Editing a minibinder against a bacterial thermonuclease family protein

The starting design is a 91-residue minibinder that lays its beta strands across helices of the target, a bacterial thermonuclease family protein.

Target sequence: KKQHGTVGYVFDGDTLRLRGGQESRLRLWGVDAPEKDEAGFQEAKIALESIALNRKITFIEIDQDRYGRTVARVFLSDGREVNRMMIESGTAKEYRRFSKGFYSWDTD

Starting binder: MAKFKIKGVFSPNNPDGKYKKGEKGDAVVWLARETSSGKEVQYIALIKDPDKFLSLSDEEKVAAAIEQIRKSPPKNKNQKRLLKEYDKLKQ

The predicted pose of the binder on its target:
């Protein structure tokens, strides 16, 4: 089921918030970005901002965590998947516990 | 070079906006490679002299992004494949 929103804030390389008064965060399914105190934090945050901040996105909810965050696959208006871009670009790692290698496909 | 193209050059100071000549800081550059099956894989490079980068030809921009990725260990398997495929064109 596709849902839509515009990204209003990026917390780090795997978590963002949509505009519109709902305070829930959107977590990129399968993406393990550096934490605030880890090397690469700013690079991952900036990468996600460069492709998604202030832009309309489509997302597909995969899960909801204990704190009410929607865990989702997120797509740009041109169809590119943000989750995959963050992992393939090298700014984040695949969180294999949840995605089980979904983003580890052979590119040829 | 149709297999490789620059998808965007973004500002670190206005990350939702395109990089503009004269800005301070590195540019966030997205590079795409088209696979043999027609899919696109995308890669990021942080380019330290973005005004010079913007003046380059399309082929030179791709080469600069590739070189930045080559210099930035560690690399995942998608980045390793990118470098292998680019090097085939330079034979």

In the model, binder W30 rests against target A47, I51, M85 and S89, with binder V28, I44 and L46 covering the surface nearby. A binder loop and the helix after it meet target I87, E88 and S89. All structures and binding effects described here are computational estimates, which only experiments could confirm.

Each mutant is made from, and compared with, the working design, meaning the best one so far. Edits always refer to binder residues.

What does Q79S do? Binder Q79 sits in a helix and hydrogen bonds to the backbone of target S89.

Result: Computed binding goes down, and the edit is dropped. No reliable pose emerges, but serine may be too short to reach the same backbone.

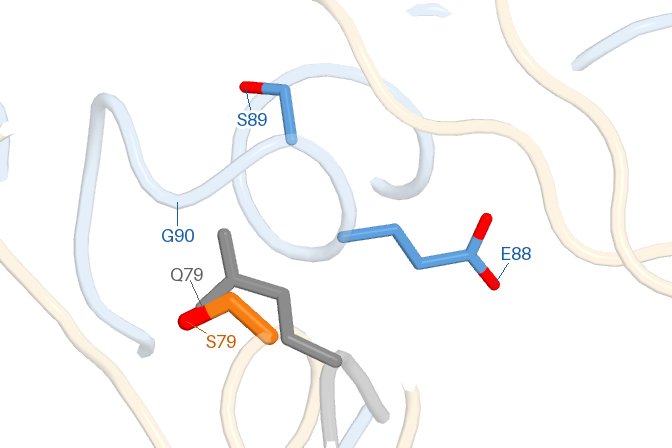
Q79S beside target E88, S89 and G90, with the old side chain gray, the new one orange and target residues blue. Each close-up shows one of several predicted models, with close polar atoms joined by dashes; the text goes by what most predictions agree on, which may be fewer bonds.

How do the loop edits D16H and K75Q fare together? Binder D16 only grazes target N54 and R55, and binder K75 has no lasting contact.

Result: The mutant underperforms in silico, so the starting design stays. With no dependable pose, the loss cannot be assigned to either edit.

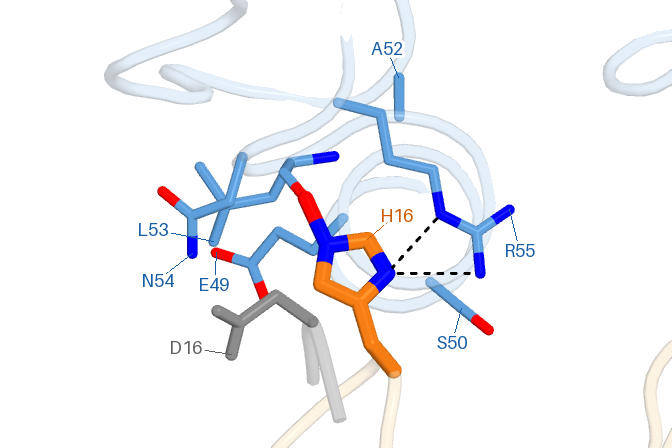
D16H near target L53, N54 and R55.

What happens with N76G? Binder N76 hydrogen bonds from its loop to the backbone of target I87 and E88.

Result: Predicted affinity falls, and asparagine stays. The binder's placement is uncertain, but glycine has no side chain to make those bonds, which may matter in this design.

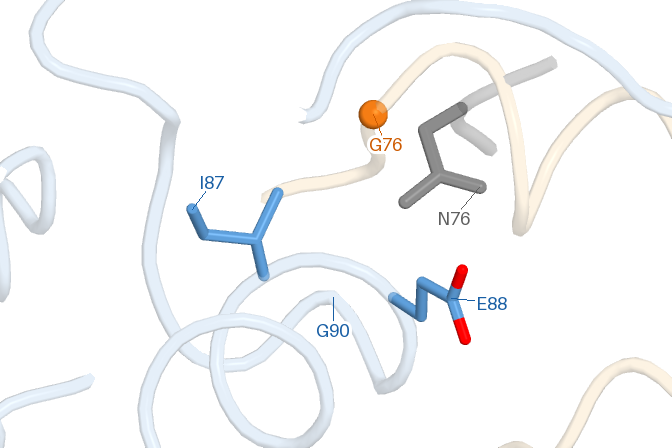
N76G beside target I87, E88 and G90.

What about I44L with K75Q? Binder I44, on a strand, lies against target A47, S89 and T91, while binder K75 has no regular partner.

Result: This mutant outperforms the start in silico and becomes the working design. L44 touches target A47 and T91, and Q75 still has no steady partner. Leucine's different branching may seat the strand better, though neither edit can be credited alone.

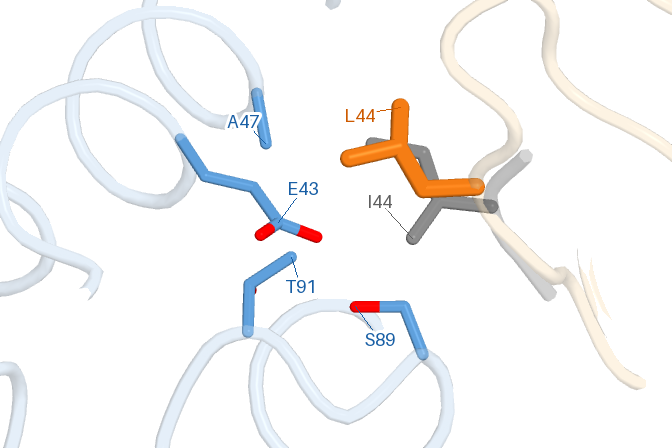
I44L among target E43, A47, S89 and T91.

How does the design respond to V41A and N76K? Binder V41 leans from its strand on target E88, and binder N76 bonds to the backbone of target I87.

Result: Computed binding drops sharply, and both edits are discarded. No trustworthy pose is found. Alanine may cover too little surface, or lysine may fit poorly near the positive target K93.

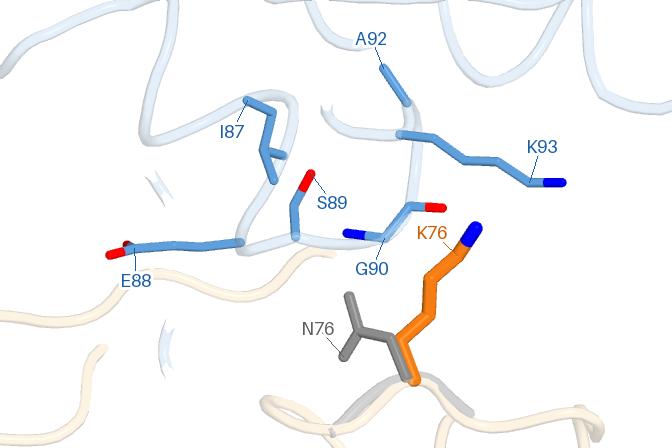
N76K overlaid on the earlier pose, near target I87, E88 and K93.

What follows from the strand edits Y43R and L46V? Binder Y43 brushes target E88 and S89, and binder L46 rests on target E43.

Result: The pair is predicted to be very harmful and is not kept. The model cannot place the binder reliably. Trading a ring for a charge, or shortening the leucine, could each spoil the strand's fit.

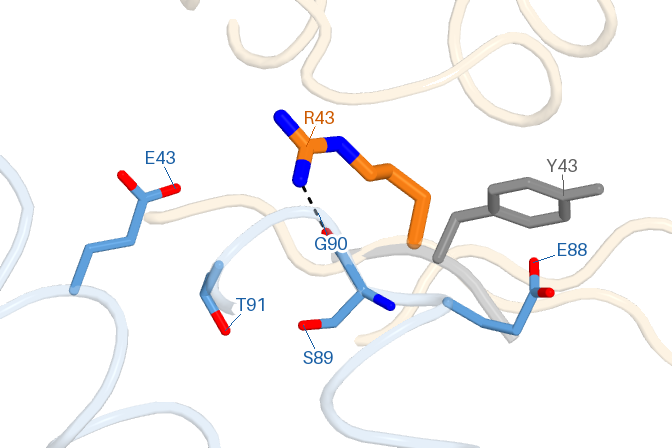
Y43R near target E88, S89 and G90.

What do D16F and N78R do together? In the working design, binder D16 touches target L53 and hydrogen bonds to target N54 and, through its own backbone, target R55. Binder N78, in a helix, meets target E88.

Result: Predicted affinity falls steeply, leaving the working design unchanged. There is no clear pose to inspect. Phenylalanine's side chain cannot make ordinary hydrogen bonds, and arginine may crowd its site, so either could be responsible.

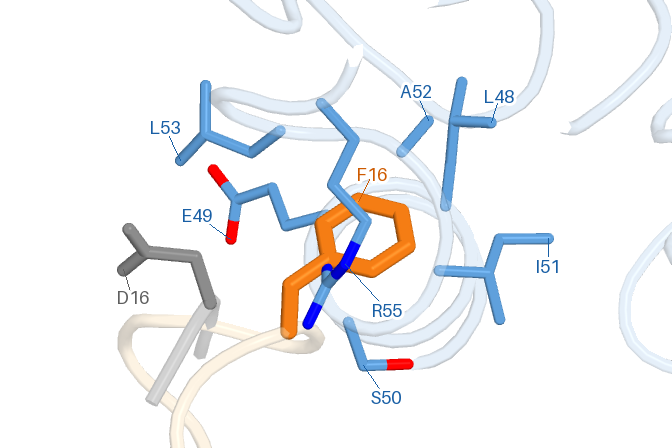
D16F overlaid on the earlier pose, near target S50, L53 and R55.

Does V41I make a difference? Binder V41 contacts target E88, and isoleucine adds one carbon.

Result: Computed binding is essentially unchanged, so valine stays. I41 meets the same glutamate, and binder T35 gains contact with target D108. The site seems to accept extra bulk without rewarding it.

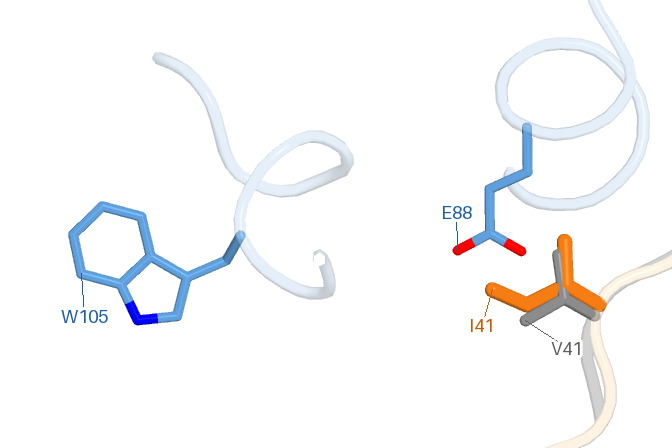
V41I with target E88 and W105.

What is the effect of L44A? Binder L44 nestles against target A47 and T91.

Result: The edit is predicted to be harmless but no improvement, and leucine is retained. A44 trades that packing for a backbone hydrogen bond with target S89. Elsewhere, binder P12 replaces P15 against target E49, binder Q79 reaches target G90, and binder D16 loses interactions with target L53 and N54. These gains and losses may cancel.

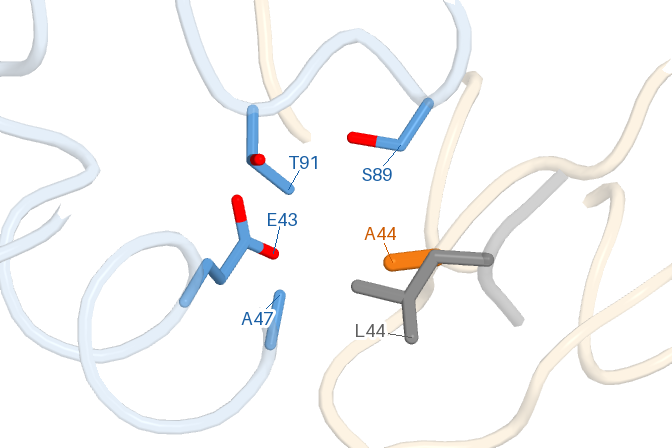
L44A among target A47, S89 and T91.

And L44D? This puts a carboxylate where leucine meets target A47 and T91.

Result: The mutant underperforms badly in silico, gives no reliable pose and is set aside. Since alanine is tolerated, lost bulk is an unlikely cause. More plausibly, a negative charge is costly to bury here, especially near target E43.

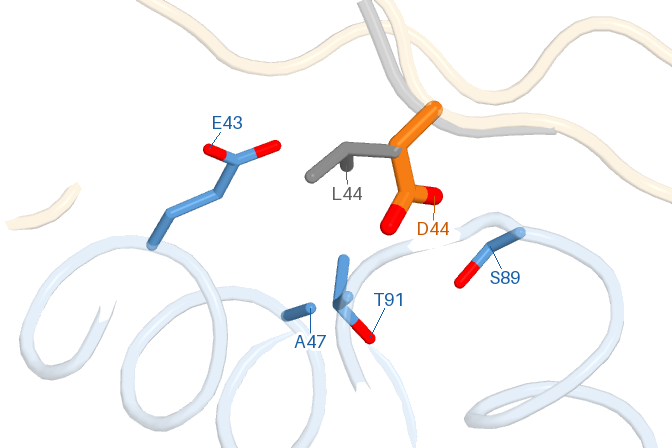
L44D overlaid on the earlier pose, among target E43, A47 and T91.

What does W30L change? Binder W30 spreads from its strand over target A47, I51, M85 and S89, and hydrogen bonds to target S50.

Result: This edit is expected to hurt greatly, so tryptophan remains. The pose is unresolved, but leucine has neither the broad ring nor its NH donor, and probably leaves the patch underfilled.

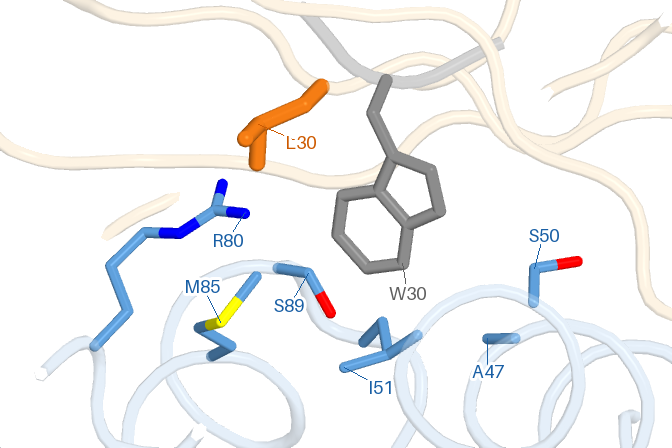
W30L among target A47, S50, I51, M85 and S89.

How does D16H do alone? Binder D16 lies against target L53 and N54, with hydrogen bonds to target N54 and R55.

Result: Predicted affinity rises substantially, and D16H joins the working design. H16 hydrogen bonds to the backbone of target L53, and both touches and hydrogen bonds to target R55. Other contacts adjust, with binder W30 replacing F10 against target S50 and binder L46 reaching target I46.

A polar ring probably suits this site because it can pack and hydrogen bond at once. The earlier mutant with D16H and K75Q differs from this one only in lacking I44L, which suggests that these positions influence each other.

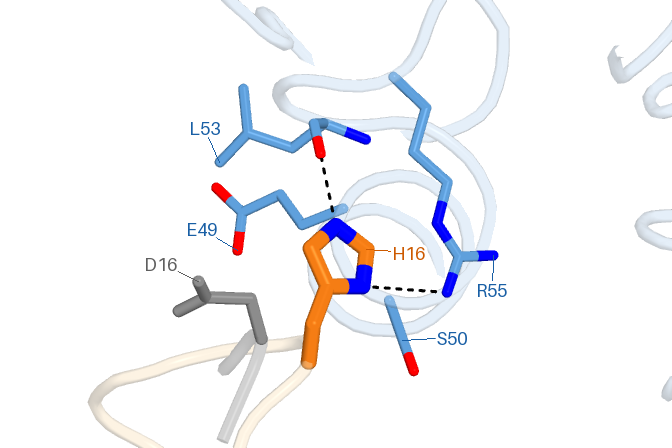
D16H near target S50, L53 and R55, with the old binder overlaid on the new pose.

What does N76G do in this background? Binder N76 now touches target G90 and bonds to the backbone of target I87 and A92.

Result: Computed binding goes up, and the edit is carried forward. G76 only skims target K93, but binder Q75 settles against target P34 and T91, and binder L44 gains a backbone hydrogen bond with target S89. Glycine's flexibility may let its neighbors move closer. The same edit is predicted to hurt the starting design, so any benefit appears to depend on the intervening edits.

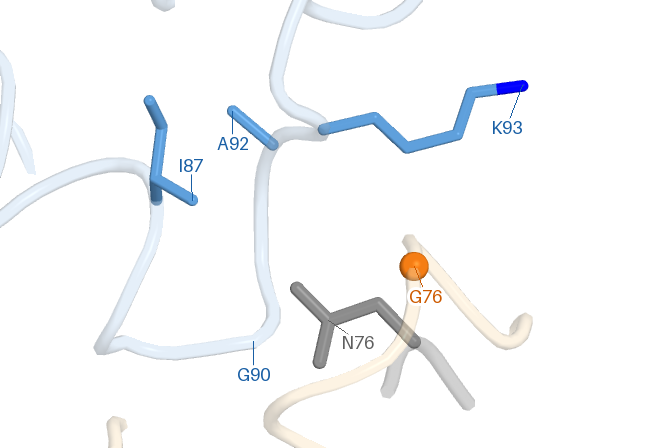
N76G near target I87, G90, A92 and K93.

How does L46F fare? Binder L46 lies on E43 and I46 of a target helix.

Result: Predicted affinity falls a long way, and leucine stays. F46 touches the same residues, while binder Y43 loses target S89, binder L44 loses target E43, and binder H16 swaps its bond to the target S50 backbone for simple contact. Binder P15 gains packing, so the contacts do not fully explain the drop, though the larger ring may lever the strand away.

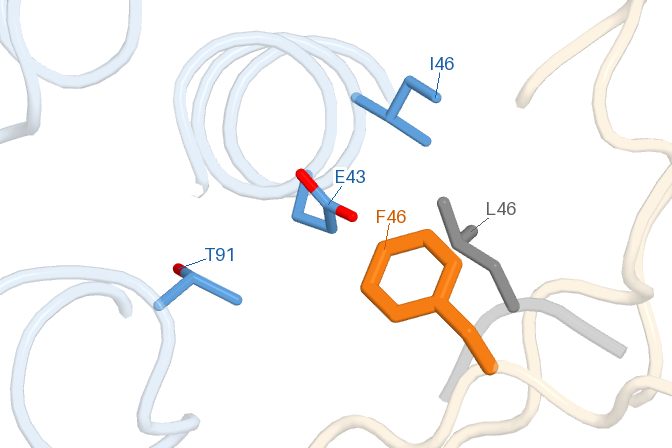
L46F against target E43, I46 and T91.

What comes of Y43V with L44P? Binder Y43 rests on target S89. Binder L44 touches target E43, A47 and T91, and shares a backbone hydrogen bond with target S89.

Result: Computed binding goes down heavily, with no credible pose, and neither edit is kept. Proline lacks a backbone NH and tends to disrupt strands, making it a natural suspect, but losing the tyrosine may also contribute.

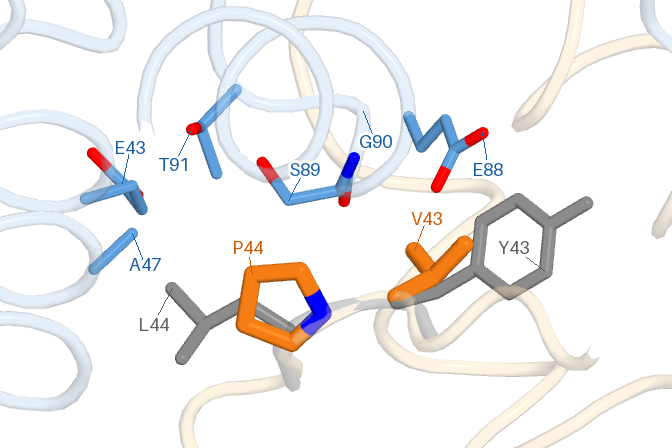
Y43V and L44P overlaid on the earlier pose, near target E43, A47, S89 and T91.

What about Q75I with R81W? Binder Q75 lies against target P34, G90, T91 and A92, while binder R81 forms a salt bridge from its helix to target D108.

Result: The pair is expected to hurt considerably and is dropped. The binder shifts, I75 has no lasting contact, and W81 touches target T107 in place of the salt bridge. Both sites may prefer long polar side chains, although their effects cannot be separated.

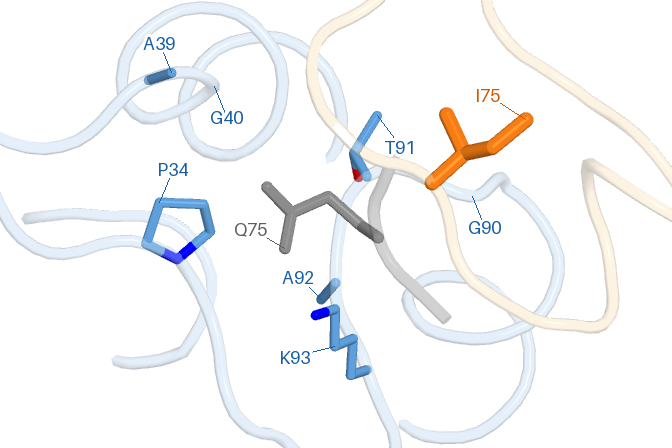
Q75I near target P34, G90, T91 and A92.

The best design overall carries D16H, I44L, K75Q and N76G. It far outperforms the start in silico, and its interface is modelled with confidence.

Final binder: MAKFKIKGVFSPNNPHGKYKKGEKGDAVVWLARETSSGKEVQYLALIKDPDKFLSLSDEEKVAAAIEQIRKSPPQGKNQKRLLKEYDKLKQ

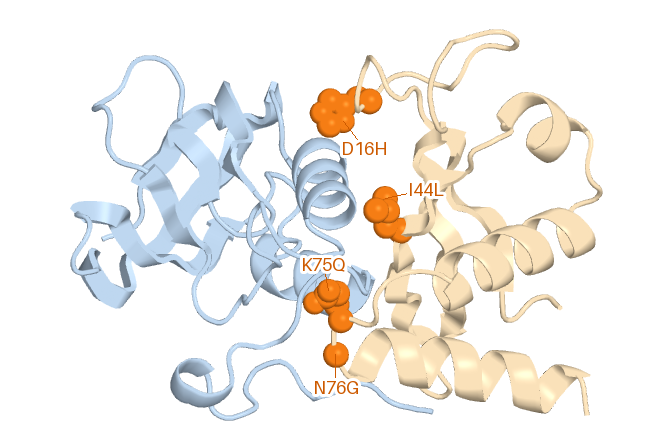
The final complex, with the target pale blue, the binder pale orange and side chains that differ from the start as orange spheres.

For this target, the predictions favor a hydrophobic strand surface with polar edges. At its center, binder W30 supplies a broad ring over target A47 and I51 and a hydrogen bond to target S50. Binder position 44 suits a nonpolar residue such as leucine or alanine, with a backbone free to bond to target S89. Leucine fits binder position 46, and valine or isoleucine serves at 41.

At the edges, the models favor histidine at binder position 16, facing target L53 and R55. With H16 and L44 present, they also favor a Q75 and G76 loop beside target P34 and T91. Binder Y43, N78 and R81 make contacts that look worth preserving, though each is changed only in a paired edit. The changes to avoid are shrinking binder W30, placing an acid or probably a proline at 44, and putting a bulky ring at 46.